# Fitting a minibinder to RecX

How does a small protein grip a surface crowded with charges that water already solvates well? That was the problem at this site on the regulatory protein RecX from Bacteroidota, where acidic and basic side chains surrounded a few hydrocarbon ones.

Here is the target: MSKPPYISYEAALAKLQSFCAYQERCHQEVRKKLMDLGVYGERLDEIVADLIEDNFLNEERFAHAFAGGKFRVKSWGRLRIQRELKAKNVSAYCIRKALKNELPEEEYFPKLLELLRKKNRLINKGDYYSRSKKLAQYAQYRGYESHLIWEAIKIVLNEEEEE

And the starting 70-residue minibinder: MSREEEIDARRLSTLRVLIERYAAAGGRARLLPDDPGEARLILPDGRERAVADMSLEEAVAEIERDARRR

A model of the two together, with the target as the first chain:
């Protein structure tokens, strides 16, 4: 019976330490990398434990970096950030904390307004109804809540009329 | 098994490894029941906390702190 590809514990740990040092990683990425190296079962769990103990791997830190980065750089809303973190198998506990800490309420609605102002300036033609539909679709795709989107659209389109 | 239960099961596997490691150093932390969605971290001083309501890093810190007291 042929043996599967094999790597020593120490070599696998060193590779995973480098993998985590390059950028923040979620548990899903780390487990996949280990499985690609032929590490499974208890050995996989032992290496993961080592990475956590030595602060190479931290699910909460990953969730905060992801949420903060997507909000600040990509202007993603809470619904999309939550959906993407769930897809990365981040725990519900860590998702809730990251959203609370990295998307503060006082910054959230202004971010949505800024997003829609920029998008509205790119729309060349259209009446109020046509523009509002395009803005709503755009913000919904970015993961903002519907009630906030309509509030923001009202503000943005009334500003245009005053100009 | 739901996606949330799969996530909990993987977290439980990691915590079991840590509890075994610290048991050799005198730690007495436990995980019960074996159901991933209902598991609680139980400390010998009587404190317990649902694994679902803590980060993995918080759980590791509690296990380590318990072992140091021994």
């Amino acid at each position: 019976m042929s043996k599967p590809p094999y790597i020593s514990y120490e070599a696998a740990l060193a590779k995973l330490q480098s993998f985590c040092a390059y950028q923040e990683r979620c548990h899903q990425e780390v487990r996949k990398k280990l499985m690609d190296l032929g590490v499974y079962g208890e050995r996989l769990d032992e290496i993961v434990a080592d990475l956590i103990e030595d602060n190479f791997l931290n699910e909460e830190r990953f969730a905060h970096a992801f949420a903060g980065g997507k909000f600040r750089v990509k202007s993603w809303g809470r619904l999309r950030i939550q959906r993407e973190l769930k897809a990365k198998n981040v725990s519900a506990y860590c998702i809730r904390k990251a959203l609370k800490n990295e998307l503060p309420e006082e910054e959230y609605f202004p971010k949505l307004l800024e997003l829609l102002r920029k998008k509205n300036r790119l729309i060349n033609k259209g009446d109020y109804y046509s523009r509002s539909k395009k803005l709503a679709q755009y913000a919904q795709y970015r993961g903002y809540e519907s009630h906030l989107i309509w509030e923001a659209i009202k503000i943005v389109l009334n500003e245009e009329e005053e100009e | 098994m739901s996606r949330e239960e799969e996530i909990d099961a993987r977290r439980l596997s990691t915590l079991r490894v840590l509890i075994e490691r610290y048991a050799a150093a005198g730690g007495r932390a436990r995980l019960l029941p074996d159901d991933p969605g209902e598991a609680r971290l139980i400390l010998p001083d009587g404190r317990e906390r649902a694994v679902a309501d803590m980060s993995l890093e918080e759980a590791v810190a509690e296990i380590e702190r318990d072992a140091r007291r021994r």

All structures and changes in binding were computed, and none was checked by measurement.

## R3S, S13N and M54Y

The prediction was that R3S, S13N and M54Y might render the binder far less potent than the starting design, our initial running best. In binder helix 1, Arg3 had hydrogen-bonded to target Asn89, while Ser13 and the loop residue Met54 had only grazed RecX. The mutant could not be placed reliably, leaving the cause open.

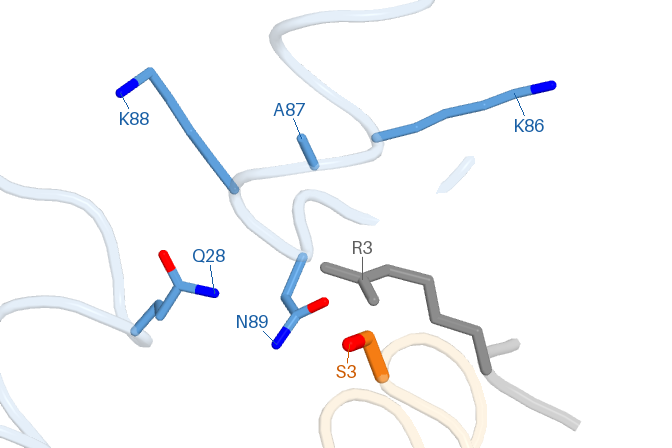
R3S overlaid on the earlier pose near target Lys86 and Asn89, with the old side chain gray, the new orange and target residues blue. Here and below, any dashes link polar atoms that lie close in one sampled model; the text counts only contacts that most of the models share.

## S13Y, R49Y and E57A

Predicted affinity following S13Y, R49Y and E57A decreased against the running best. Binder Tyr13 rested on target Asp45, but Tyr49, on a binder strand, found no lasting partner. In helix 2, Ala57 gave up a hydrogen bond to the target's Glu59 backbone. Binder Val17 also lost its packing, so the cost may have been distributed.

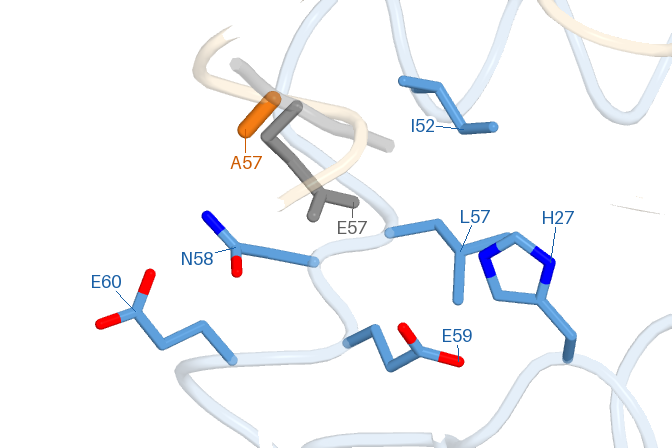
E57A beside target Asn58, Glu59 and Glu60.

## T14I and A25R

For modelled binding, T14I with A25R was highly beneficial. Both sat in binder helix 1. Thr14 had hydrogen-bonded to target Arg31; isoleucine instead nestled against target Asp45, Val48 and Ala49. Arg25 reached target Glu53 for a salt bridge where alanine had offered nothing. Covering hydrocarbon and pairing charges could each have helped, and both mutations were carried forward.

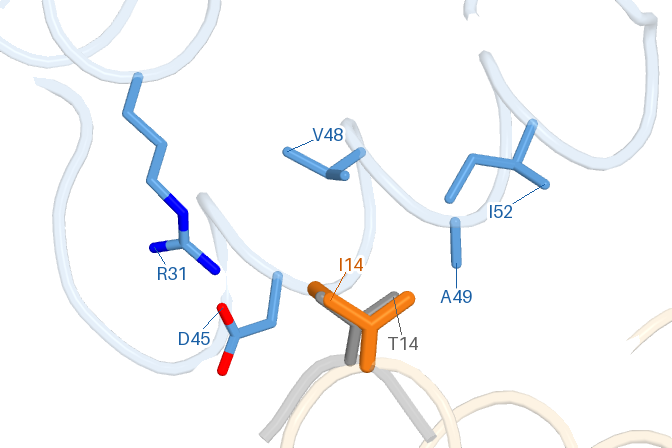
T14I among target Arg31, Asp45, Val48 and Ala49.

## R3P, I7F and P33S

R3P, I7F and P33S gave what was likely, by computation, a better binder than the running best. Binder Ile7 had touched only target Asn89, whereas phenylalanine also spread across His27, Gln28 and Arg31. That broad ring plausibly outweighed the hydrogen bonds lost with binder Arg3. Loop position 33 stayed off the interface. All three were kept.

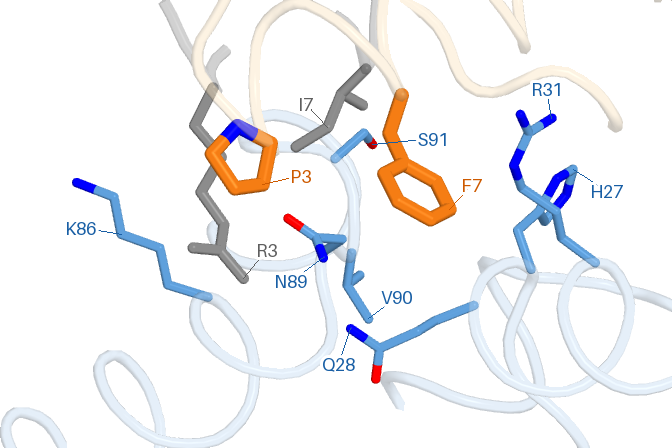
I7F and R3P near target His27, Gln28, Arg31 and Asn89.

## S13E, D35K and E57A

S13E, D35K and E57A were predicted to leave the binder about as potent as the running best, and were not kept. Binder Glu13 swapped a hydrogen bond to target Asp45 for an encounter between like charges. Ala57 lost its hydrogen bond but removed a similar encounter with target Glu60, so the effects may have cancelled. Binder loop residue Lys35 engaged nothing on RecX.

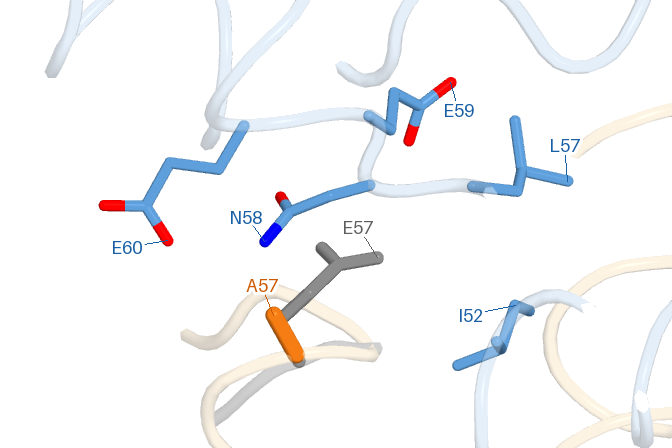
E57A facing target Asn58, Glu59 and Glu60.

## P3K and R11H

Computed affinity following P3K and R11H fell sharply below the running best. Binder Arg11 had made a salt bridge with target Glu59 and a hydrogen bond to the Asn89 backbone. Histidine, shorter and mostly neutral, hydrogen-bonded to Glu59 but preserved neither original link. Binder Phe7 also shifted toward target Val90 and Ser91, while Lys3 hardly met RecX.

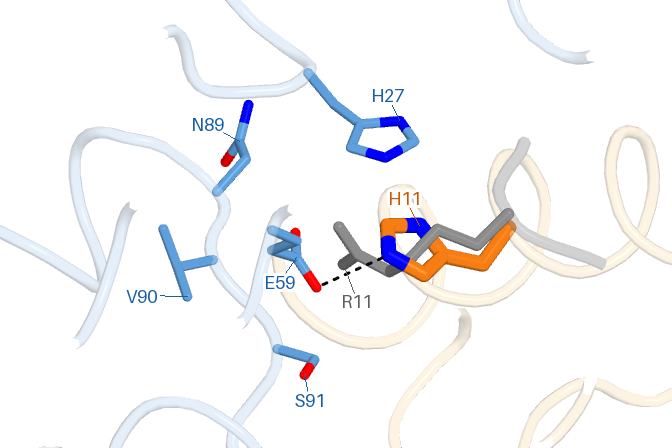
R11H near target His27, Glu59 and Asn89.

## P3D and S55E

For predicted binding, P3D with S55E was very harmful. The binder's loop residue Ser55 had hydrogen-bonded to target Glu60. Glutamate, which lacks that donor and carries a like charge, lay against target Ala92 and Tyr93. A small hydroxyl may have suited this spot better, though binder Asp3, with no stable contact, could have mattered indirectly.

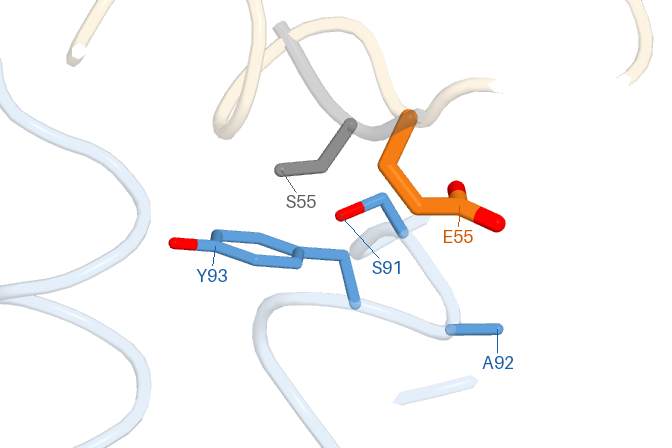
S55E near target Ala92 and Tyr93, with the old binder overlaid on the new pose.

## I63L

I63L alone was computed to give a likely better binder than the running best, and was carried forward. Neither side chain at this helix 2 position held contact with RecX, so direct contacts did not explain the gain. Binder Val17 picked up packing against target Glu46 and Ala49, perhaps through an adjustment within the binder's fold.

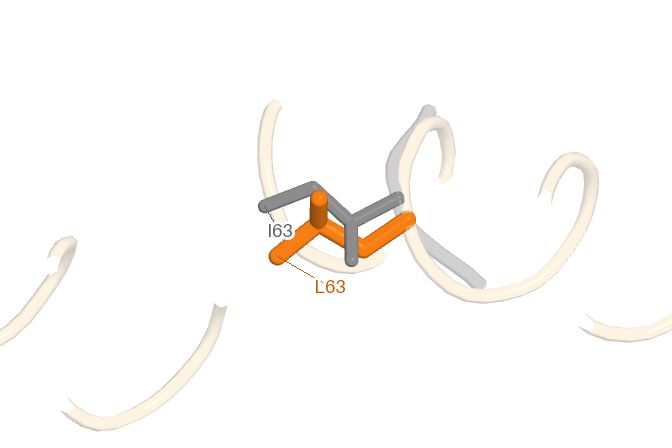
I63L, with no target residue near enough to draw.

## R10W, E57H and E58M

R10W, E57H and E58M left predicted potency roughly level, and the running best stood. Binder Arg10 had sat beside the equally positive target Arg31; tryptophan covered target His27, Arg31, Leu44 and Val48 and hydrogen-bonded to Asp45. Losses in helix 2 may have offset this, including binder Glu58's salt bridge to target Lys97 and binder Glu57's hydrogen bond.

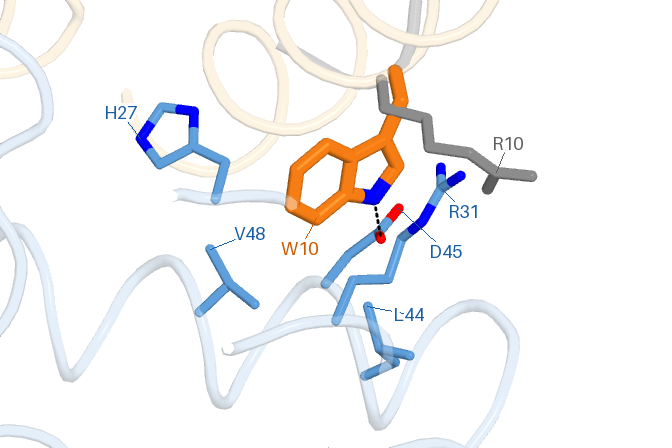
R10W among target His27, Arg31, Leu44, Asp45 and Val48.

## F7L, R25I and M54N

Expected affinity following F7L, R25I and M54N dropped far below the running best. The binder surrendered Phe7's ring and the Arg25 charge that had paired with target Glu53, along with the marginally engaged Met54. No trustworthy pose emerged, so I could not apportion the damage.

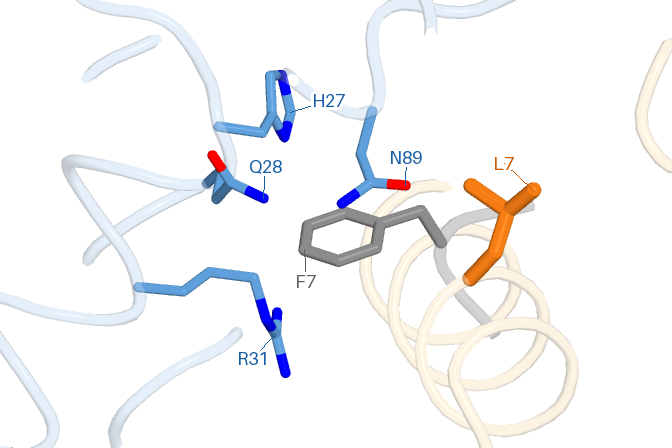
F7L overlaid on the earlier pose near target His27, Gln28, Arg31 and Asn89.

## R10F, A52Q and D53N

For computed binding, R10F, A52Q and D53N were essentially inconsequential, and were not retained. Binder Phe10 lay against target Arg31, Leu44 and Val48. In the binder's loop, Gln52 remained peripheral, and Asn53 reduced a salt bridge with target Arg96 to a hydrogen bond. Again, added packing may have balanced a lost charge pair.

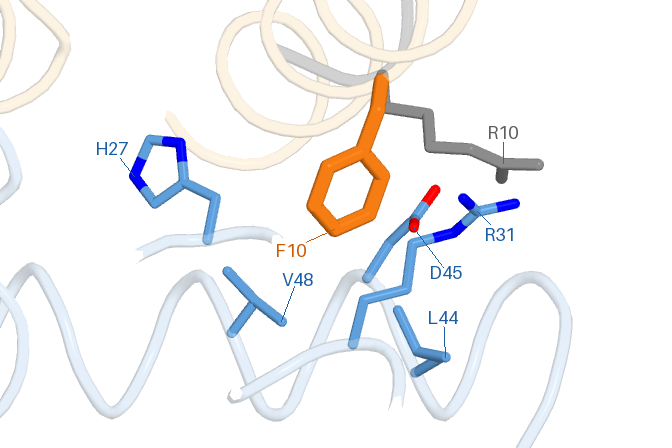
R10F beside target Arg31, Leu44 and Val48.

## R10E and R11V

R10E and R11V gave a predicted binder much poorer than the running best. Binder Glu10 did form a salt bridge with target Arg31. But Val11, short and nonpolar, kept none of arginine's contacts, and binder Phe7 slipped off target Gln28 and Arg31. Apparently the new charge pair could not compensate.

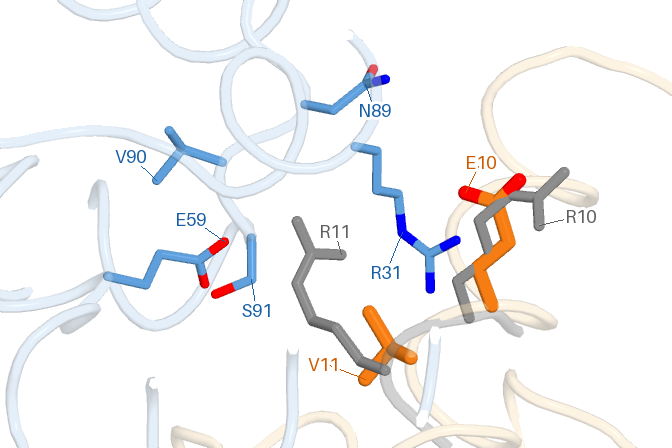
R10E and R11V near target Arg31, Glu59 and Asn89.

## R11Q and E58L

R11Q and E58L were expected to render the binder far less potent than the running best. Binder Gln11 hydrogen-bonded to target His27 and Arg31, abandoning Glu59. Binder Leu58 still leaned on target Tyr93, but without the hydrogen bond to it or the salt bridge to Lys97. Losing charge pairs on both helices probably contributed.

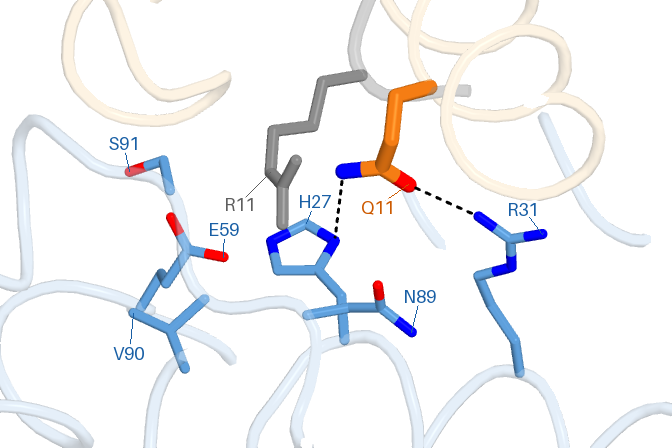
R11Q near target His27, Arg31 and Glu59.

## F7V and R25S

Modelled affinity following F7V and R25S decreased relative to the running best. Binder Val7 reached only target Asn89, much as the original isoleucine had, and Ser25 lost the salt bridge to target Glu53. Binder Tyr22 released that same glutamate. Both replacements seemed too short for their former partners.

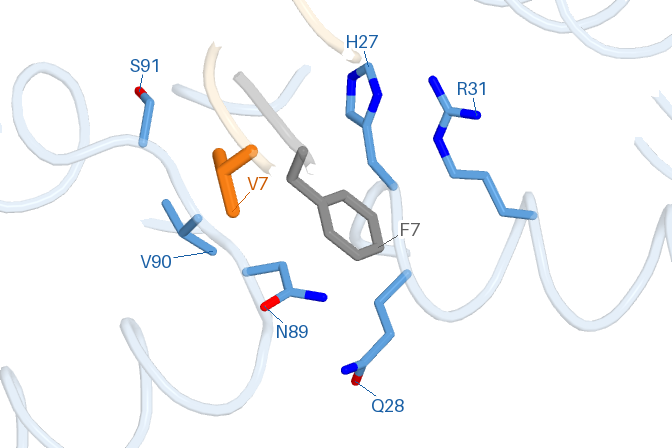
F7V near target His27, Gln28, Arg31 and Asn89.

## R11Q, M54L and E57L

For predicted binding, R11Q, M54L and E57L were severely harmful. Binder Gln11 only brushed target Ser91, Leu57 lost the hydrogen bond to the target backbone, and Leu54 stayed marginal. Binder Phe7 also left target His27, Gln28 and Arg31. Removing Arg11 was again a suspect, though it was never tested alone.

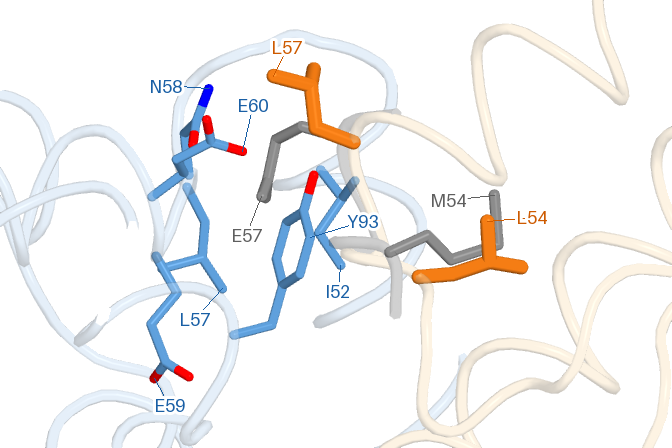
E57L and M54L near target Asn58, Glu60 and Tyr93.

## P3Y, R10E and R21K

P3Y, R10E and R21K likely made a poorer binder than the running best, according to the prediction. Binder Lys21 kept salt bridges to target Asp50 and Glu53 but lost Glu46, perhaps for want of arginine's broad, forked tip. Binder Glu10 paired with target Arg31, yet binder Phe7 again lost packing, and Tyr3 found no steady partner.

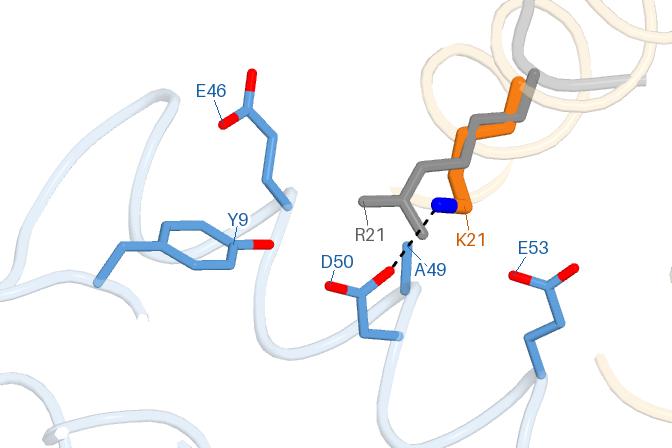
R21K facing target Glu46, Asp50 and Glu53.

## R3P, I7F, T14I, A25R, P33S and I63L together

The overall best carried these six mutations and was predicted to bind far better than the start.

Its sequence was: MSPEEEFDARRLSILRVLIERYAARGGRARLLSDDPGEARLILPDGRERAVADMSLEEAVAELERDARRR

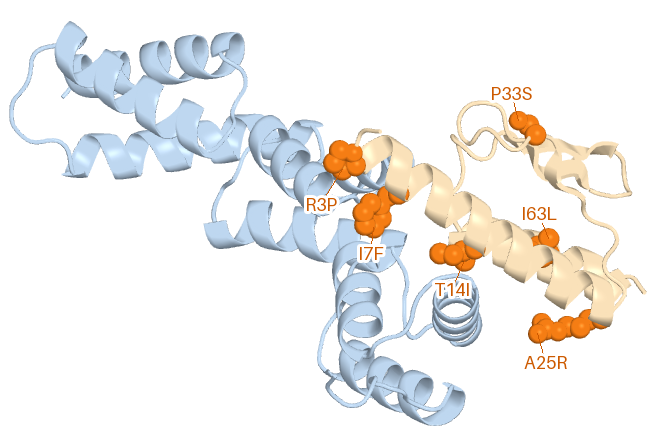
The whole final complex, with the target pale blue, the binder pale orange and side chains changed from the start as orange spheres.

So what did RecX want? Along binder helix 1, the predictions favored an aromatic ring at position 7, a branched hydrophobe at 14 over target Val48 and Ala49, and arginines at 11, 21 and 25, reaching target Glu59 and the acidic cluster of Glu46, Asp50 and Glu53. Elsewhere on the binder, they favored a small hydrogen-bond donor at 55 and leucine at 63, away from the interface. Acids at binder positions 53 and 58 complemented target Arg96 and Lys97, though their loss was tolerated alongside an aromatic residue at binder position 10.

Most mutations came in groups, so these preferences were largely inferences. With that caution, the predictions argued against replacing the binder's Arg11, shrinking Phe7 while removing Arg25, or placing glutamate at 10 or 55.